# Designing a minibinder against a bacterial TIGR00725 family protein

An arginine stands out from a helix of this bacterial TIGR00725 family protein, placing a positive charge beside a stretch of leucine and isoleucine side chains. A 64-residue minibinder is modelled across that surface. All structures and binding changes described here are computational predictions, not experimental observations.

Target sequence: MPSQNAEQRRPVIGVIGDGQPGSERERMAAEVGGELARAGVHLVCGGLGGCMEGASRGYKEANGEGICLGLLPGTSRAEANPWVDLAIPTGVNSAQGALVAMAVDAAIVLGGGGGTLSEVGLLLRDGKPVVALDGTGGAAEMVGGHQLGKVRVLLAHDPAEAVRLVLEALLNKHRERAIEIGEPGPTKR

Starting binder: MALSDEDMEKFSKNVAKVLYENIEFIKKKGGLSEEEVEEMREELKDPDPDRGLEFLAKYIGIKQ

In silico complex, binder last:
């Protein structure tokens, strides 16, 4: 019998950013979440409010094949926004961002402060693609389009582009590794 | 910002607990057989204390 477990896993895309209420950022986050769901990928976030809630809602409403996972900093699942599929109370408080960065293959950044910048740094150190969404301010505005060492934080001008860029960057990372070790890269079409 | 061994153990127990409690949802999303569900249930019931991220990777999107 052919191996049924040889297929690649769904990409796991983080949505990181502002946990504060902000109607425009939440609307853009919902569009990002919807695009991720339609792309058939998993979404991971901190599971709380603001951009995290917006992305979780958009993801849920689009009802794709993947899972929206919240990694909460505290000990209570009751603090999760109502839209995540699964909520993990990590209990590690400020270190929760490290768990998010470790869990994902790549991430999209919307706004955010110092904690978001820390998560971006961890992602870049691990060679994971990061796309910042223009027009969301904060950390996203500070890092989007900038080169840090050998890695560039990509800048997207709308939610659909953010999802396209993050998935293309992830595919390019795999293609570059395949070339280095002599394996055929994936076909773009 | 550093994660201790104790932090990772607590996280891993919570992952296992949440996945265990939501096995039917995961079964549907992953298209798991009854036998695969039973294997998952047994693994998550008495989980290895440091495999939280591995469990997330393994059981989220494991089968298409």
């Amino acid at each position: 019998m052919p191996s049924q477990n040889a297929e690649q896993r769904r990409p796991v895309i983080g949505v990181i950013g502002d946990g504060q209420p902000g109607s425009e950022r939440e609307r853009m986050a919902a569009e990002v979440g919807g695009e991720l769901a339609r792309a058939g990928v998993h979404l991971v976030c901190g599971g709380l409010g603001g951009c995290m809630e917006g992305a979780s809602r958009g993801y849920k409403e689009a009802n794709g094949e993947g899972i929206c996972l919240g990694l909460l900093p505290g000990t209570s699942r009751a603090e999760a926004n109502p839209w995540v599929d699964l909520a993990i109370p990590t209990g590690v408080n400020s270190a929760q961002g490290a768990l998010v960065a470790m869990a994902v293959d790549a991430a999209i950044v919307l706004g955010g402060g110092g904690g978001t910048l820390s998560e971006v740094g961890l992602l870049l150190r691990d060679g994971k693609p990061v796309v910042a969404l223009d027009g969301t301010g904060g950390a996203a505005e500070m890092v989007g389009g900038h080169q840090l060492g050998k890695v560039r934080v990509l800048l997207a001008h709308d939610p659909a582009e953010a999802v396209r860029l993050v998935l293309e960057a992830l595919l390019n990372k795999h293609r570059e590794r395949a070339i280095e070790i002599g394996e055929p890269g994936p076909t773009k079409r | 910002m550093a994660l201790s061994d104790e932090d990772m153990e607590k996280f891993s127990k919570n992952v296992a607990k949440v996945l265990y409690e939501n096995i039917e949802f995961i079964k549907k999303k992953g298209g798991l057989s009854e036998e695969e569900v039973e294997e998952m249930r047994e693994e998550l019931k008495d989980p290895d204390p440091d495999r939280g991220l591995e469990f997330l990777a393994k059981y989220i999107g494991i089968k298409q």

The arginine is target R77, which forms a salt bridge with binder E21. The binder's first helix runs along target I67, L86, I88, T90 and L99, while its third helix meets target L69 and M102. Each step edits the parent, the best design up to that point, and is compared with it. All edits are in the binder.

## Step 1: N22D+D50N+I60V

N22D+D50N+I60V is predicted to be tolerated, with no clear change in binding. In the first helix, D22 keeps the asparagine's contact with target L86 and adds a salt bridge to target R77. In the third, V60 still meets target I67 and also reaches L86. Loop position 50 has no stable target contact either way. The added contacts bring no net benefit, and the parent stays.

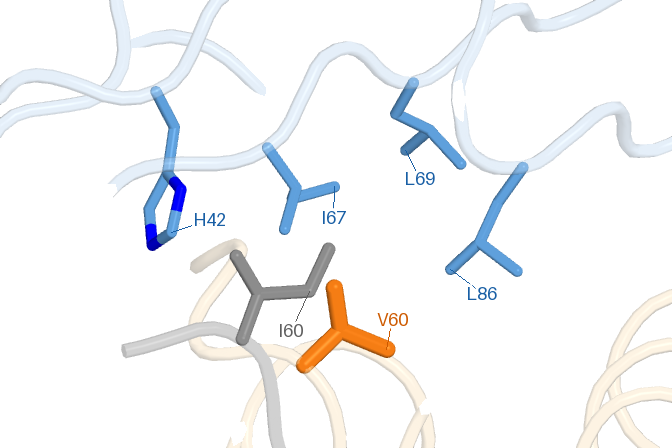
I60V near target H42, I67, L69 and L86, with the old side chain in gray, the new one in orange and target residues in blue. These views use one predicted model apiece and draw its polar contacts as dashes; the text counts only contacts that most of the models share.

## Step 2: F11L

F11L leaves the modelled interaction about as strong as before. In the first helix, F11 lies against target I88, T90 and L99; leucine keeps T90 and L99 but loses I88. A smaller hydrophobic side chain apparently serves here, though with no advantage, so F11 remains.

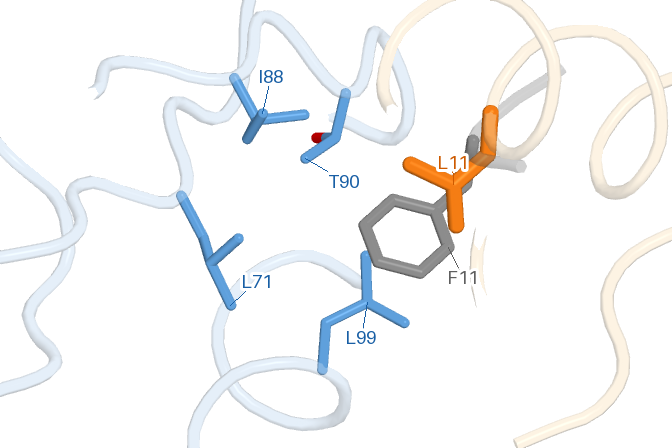
F11L with target L71, I88, T90 and L99.

## Step 3: L56P

L56P brings a large predicted loss. L56 rests on target L69 from the third helix, whereas proline only grazes target A103. Proline also lacks the backbone NH needed for helical hydrogen bonding, so the cost probably combines lost hydrophobic contact with a disturbed helix. The edit is dropped.

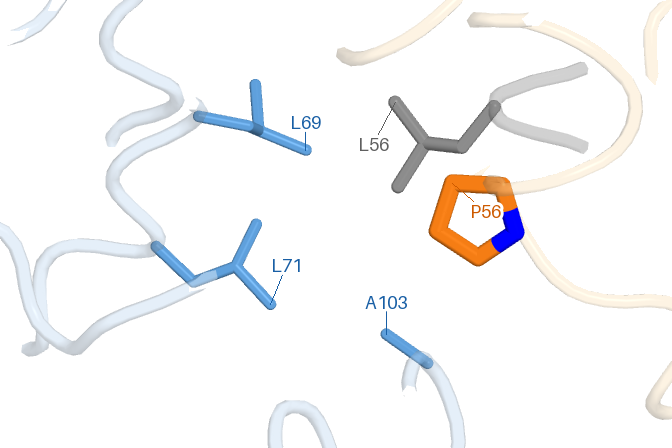
L56P with target L69, L71 and A103.

## Step 4: K63P

With K63P, the binder is predicted to bind better. K63, in the C-terminal loop, has no lasting target contact, but P63 settles against target R9. Binder F11 also picks up target L71. The ring may steady the tail while removing a positive charge near an arginine. This design becomes the parent.

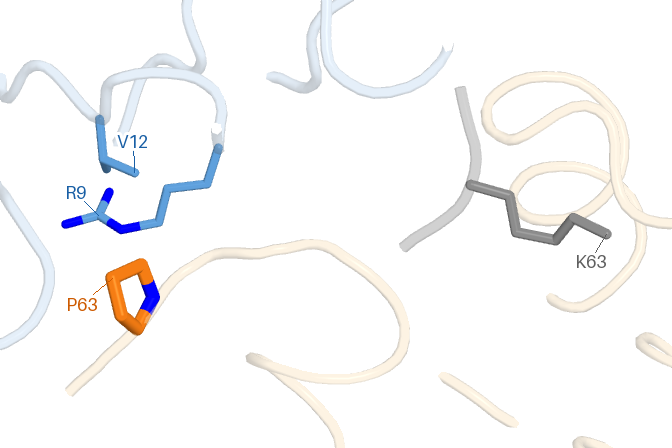
K63P near target R9 and V12, with the old binder laid onto the new pose.

## Step 5: G30Q

G30Q is predicted to be advantageous. The glycine, late in the first helix, makes no consistent contact, while glutamine reaches target I67. Elsewhere, the backbone of binder G61 gains a hydrogen bond to target R9, although binder I62 leaves target H42 and L69. The added surface and glutamine's greater helix propensity could both contribute. Q30 is carried forward.

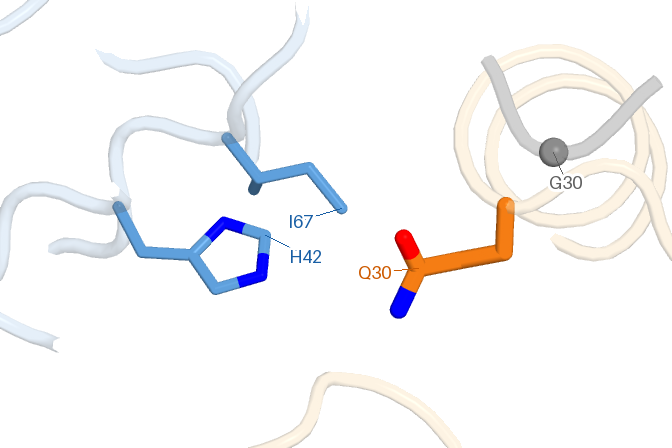
G30Q with target H42 and I67.

## Step 6: E21D

E21D makes no appreciable difference to predicted binding. Both acids form the salt bridge from the first helix to target R77, whose long, flexible side chain can presumably accommodate a shorter partner. The parent keeps E21.

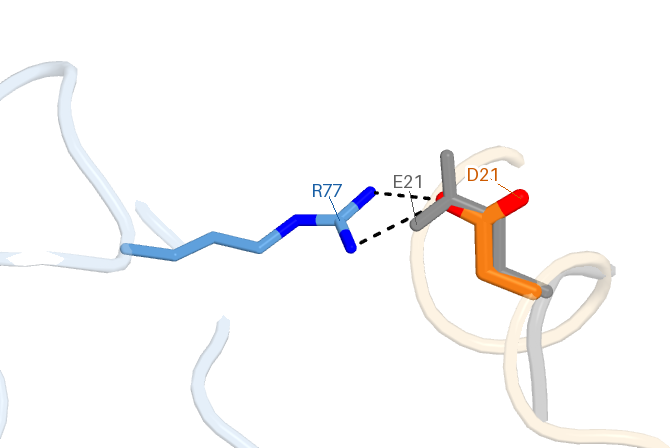
E21D with target R77.

## Step 7: D7Q+K10F+D48P

D7Q+K10F+D48P gives a predicted gain. In the first helix, K10 only brushes target T90, whereas F10 spreads over target T75, T90 and G91. Q7 trades the aspartate's contact with target V92 for glancing ones along T90 to V92, and loop position 48 stays without a stable contact. Binder M1 gains target L99 and M102, as binder L3 leaves A95 and L99.

A flat ring suits a surface of threonines and glycine, making F10 a plausible contributor, but the edits are not tested separately. All three enter the parent.

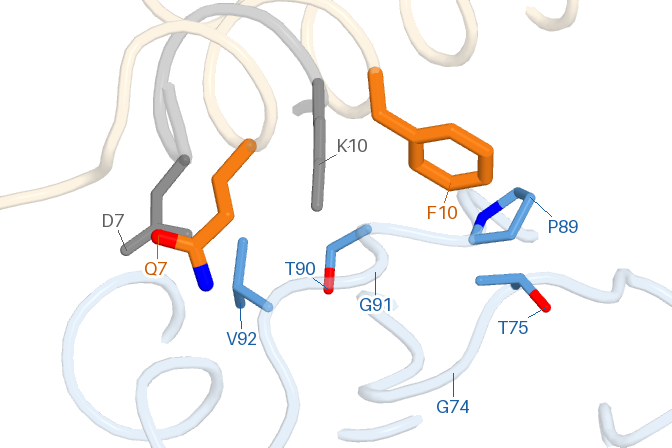
K10F and D7Q with target T75, T90, G91 and V92.

## Step 8: F11K

F11K is predicted to be severely damaging. Of the phenylalanine's partners, target I88, T90 and L99, lysine retains only L99. Since leucine is tolerated without touching I88, the likelier problem is a charge placed in a nonpolar patch, where shedding water is costly. F11 stays.

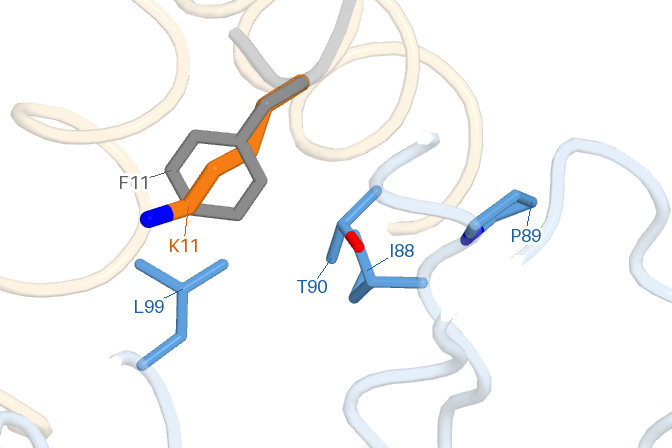
F11K with target I88, P89, T90 and L99.

## Step 9: L19V+F25Y+I26N

L19V+F25Y+I26N produces a large predicted loss. In the parent's first helix, F25 lies against target I67 and D85, while L19 and I26 skim target L86. The variant cannot be placed reliably on the target, so its contacts offer no explanation. Smaller or more polar side chains might unsettle the helix or its hydrophobic face, but no single edit can be blamed. None is kept.

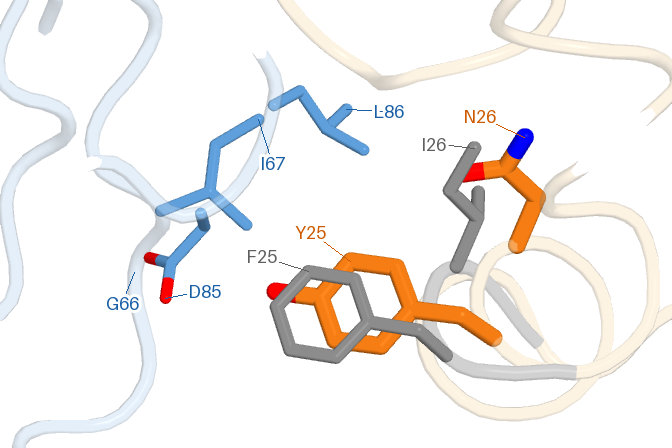
F25Y and I26N with target G66, I67, D85 and L86.

## Step 10: N14E

N14E is predicted to be tolerated. Asparagine and glutamate both lean from the first helix onto target P89, and the acid forms no new salt bridge. This contact seems indifferent to the added charge, and the parent is unchanged.

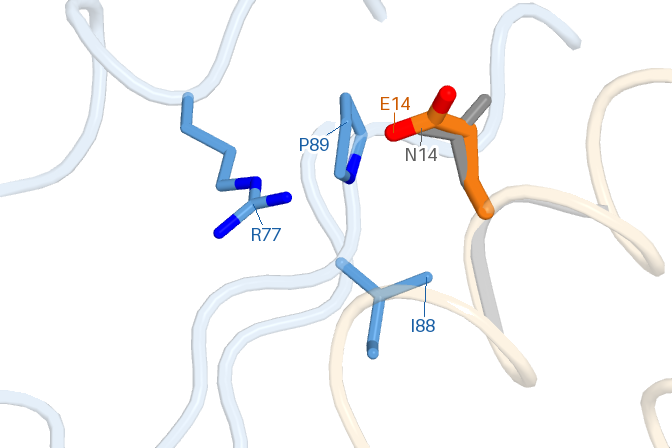
N14E with target R77, I88 and P89.

## Step 11: P63E

With P63E, the modelled interaction gets weaker. In the current parent, P63 nestles among target R9, V12, A103, V104 and D105. Glutamate forms a salt bridge with R9 but gives up the rest. An exposed ion pair apparently cannot replace the compact ring's fit, so P63 is retained.

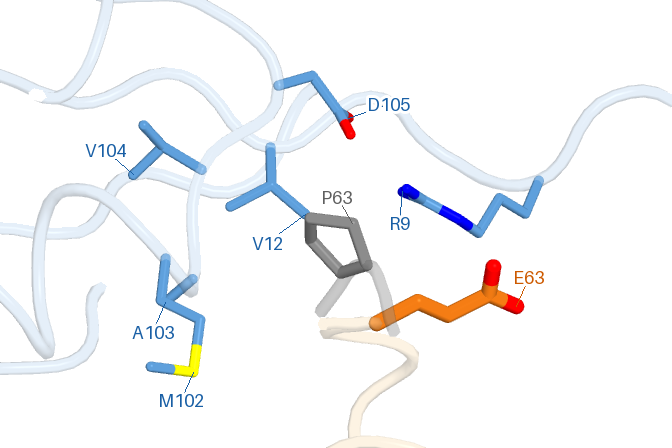
P63E with target R9, V12, A103, V104 and D105.

## Step 12: Q7R+F11Y+K29Y

The Q7R+F11Y+K29Y variant is predicted to bind much worse. K29, late in the first helix, lies along target I67 and hydrogen bonds to the backbone of target G64 and G66. Y29 loses those bonds, instead contacting target V12, H42, V44, I67 and L69, with a backbone hydrogen bond to H42. Y11 keeps only target T90, and R7 just grazes target G91.

The whole binder shifts, and its M1 leaves target A98, L99 and M102. The new contacts around Y29 thus seem to come at the expense of the other end of the interface. The set is discarded, with individual effects unresolved.

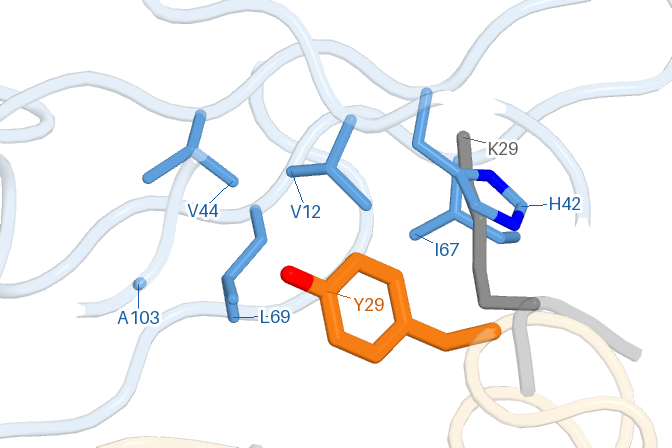
K29Y with target V12, H42, V44, I67 and L69, with the old binder laid onto the new pose.

## Step 13: F10K+G61S+P63S

A large predicted loss follows F10K+G61S+P63S. K10 only brushes target T75, giving up the ring's cover of T75, T90 and G91. In the tail, S61 turns a faint contact with target R9 into a closer one with a backbone hydrogen bond. S63 touches target V104 and bonds backbone to backbone with A103, but loses R9, V12 and D105. The hydrogen bonds probably fail to repay the packing lost at both ends, and the parent stands.

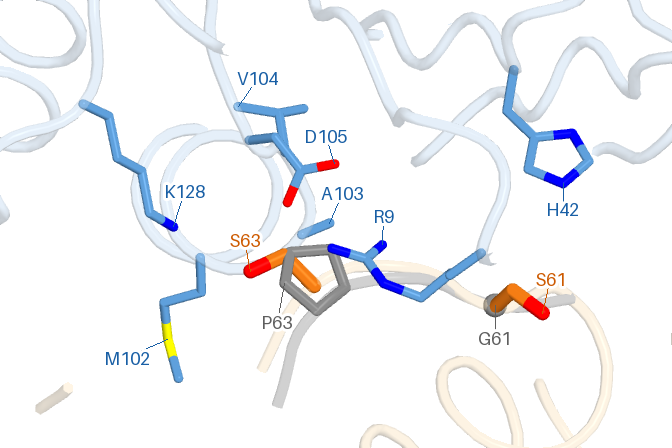
P63S and G61S with target R9, A103, V104 and D105.

## Step 14: F11R

F11R makes the modelled interaction far weaker. Arginine contacts target T90 and L99 and loses I88, just as the tolerated leucine does in an earlier parent. Similar contacts with such different outcomes again suggest that charge is the problem at this position. The edit is not kept.

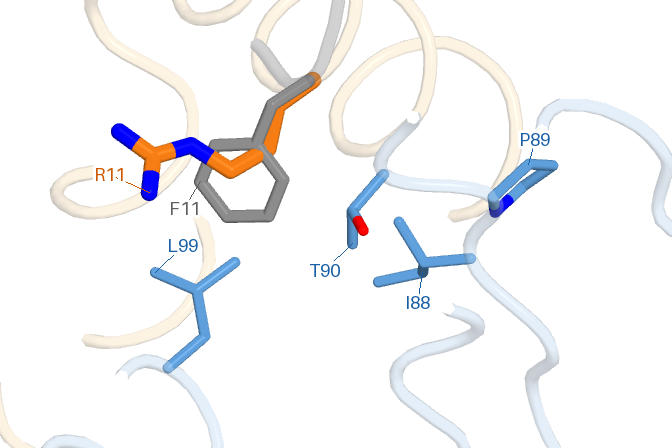
F11R with target I88, P89, T90 and L99.

## Step 15: E21M

Predicted binding holds roughly steady with E21M. Methionine replaces the salt bridge to target R77 with nonpolar contact against the same residue, while binder V18 loses touch with it. The ion pair therefore looks dispensable, perhaps because packing compensates. With no gain, E21 remains.

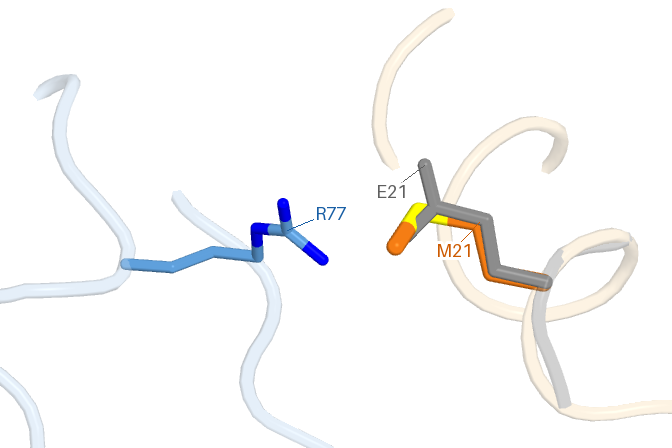
E21M with target R77.

## Step 16: Q7H+K29T+P63L

Q7H+K29T+P63L is predicted to be highly damaging. H7 makes firmer contact with target V92 than glutamine does. The short T29 keeps target I67 but loses the hydrogen bonds to G64 and G66. L63 lies on target M102 and A103, with a backbone hydrogen bond to A103, leaving most of the proline's niche. Binder M1 also loses target L99 and M102. Any of these changes could contribute, and the set is dropped.

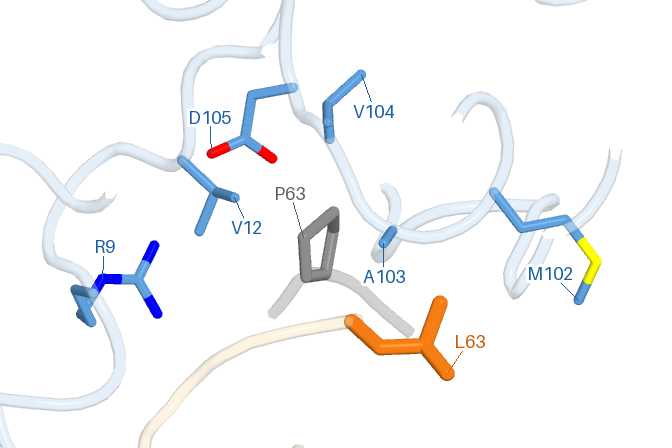
P63L with target R9, V12, M102, A103, V104 and D105.

## Step 17: F10I+N14V+K29R

F10I+N14V+K29R is predicted to bind worse. I10 only skims target T90, far less than the phenylalanine covers, while V14 preserves the contact with target P89. R29 lies along target E65, G66 and I67, keeps the G66 hydrogen bond and gains a salt bridge to target D85, but loses the bond to G64. Reduced cover at position 10, or the lower helix propensity of β-branched residues, may outweigh the new ion pair. The parent is retained.

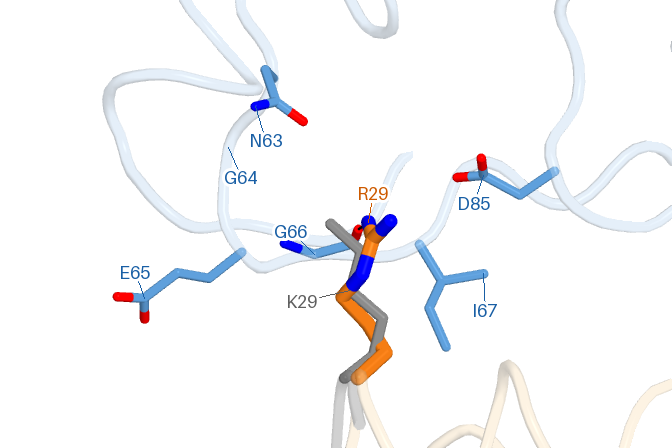
K29R with target G64, E65, G66, I67 and D85.

## Step 18: K29L

K29L results in a predicted loss. Leucine keeps target I67 and adds H42, but its side chain cannot hydrogen bond to the backbone of target G64 and G66. As a lone edit, it suggests that the lysine's polar tip is worth more than extra nonpolar contact. K29 stays.

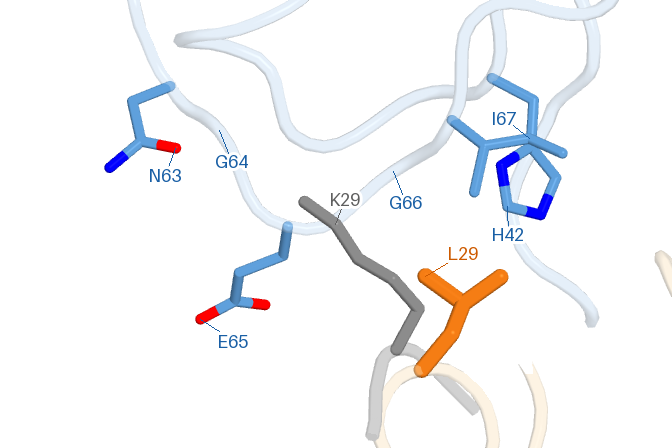
K29L with target H42, G64, G66 and I67.

## The resulting design

The best design comes from step 7 and carries D7Q+K10F+G30Q+D48P+K63P. It is predicted to bind far better than the starting binder, with a confidently modelled interface.

Final binder: MALSDEQMEFFSKNVAKVLYENIEFIKKKQGLSEEEVEEMREELKDPPPDRGLEFLAKYIGIPQ

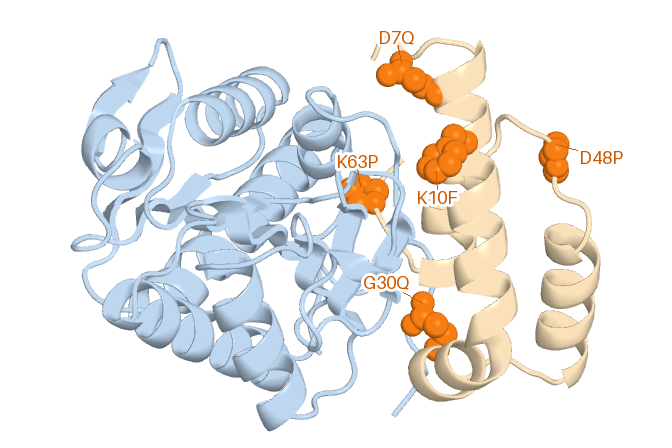
The whole final complex, with the target in pale blue, the binder in pale orange and side chains that differ from the start as orange spheres.

## What this target wants from a binder

The predictions favor hydrophobic packing along the site, with a polar anchor at its edge. Binder position 11 needs a nonpolar side chain, phenylalanine or leucine, against target T90 and L99, and L56 suits target L69. Phenylalanine at position 10 covers target T75, T90 and G91, although its support comes only from combined edits. Lysine at 29 reaches the target backbone at G64 and G66, glutamine at 30 adds contact with target I67, and proline at 63 fits the niche around target R9 and V104.

Positions 14 and 21 are more permissive, and the salt bridge to target R77 appears optional. The predictions argue against a positive charge at 11, proline at 56 in the third helix, changing L19, F25 and I26 together as in step 9, and giving up close packing or the K29 hydrogen bonds for a new contact nearby.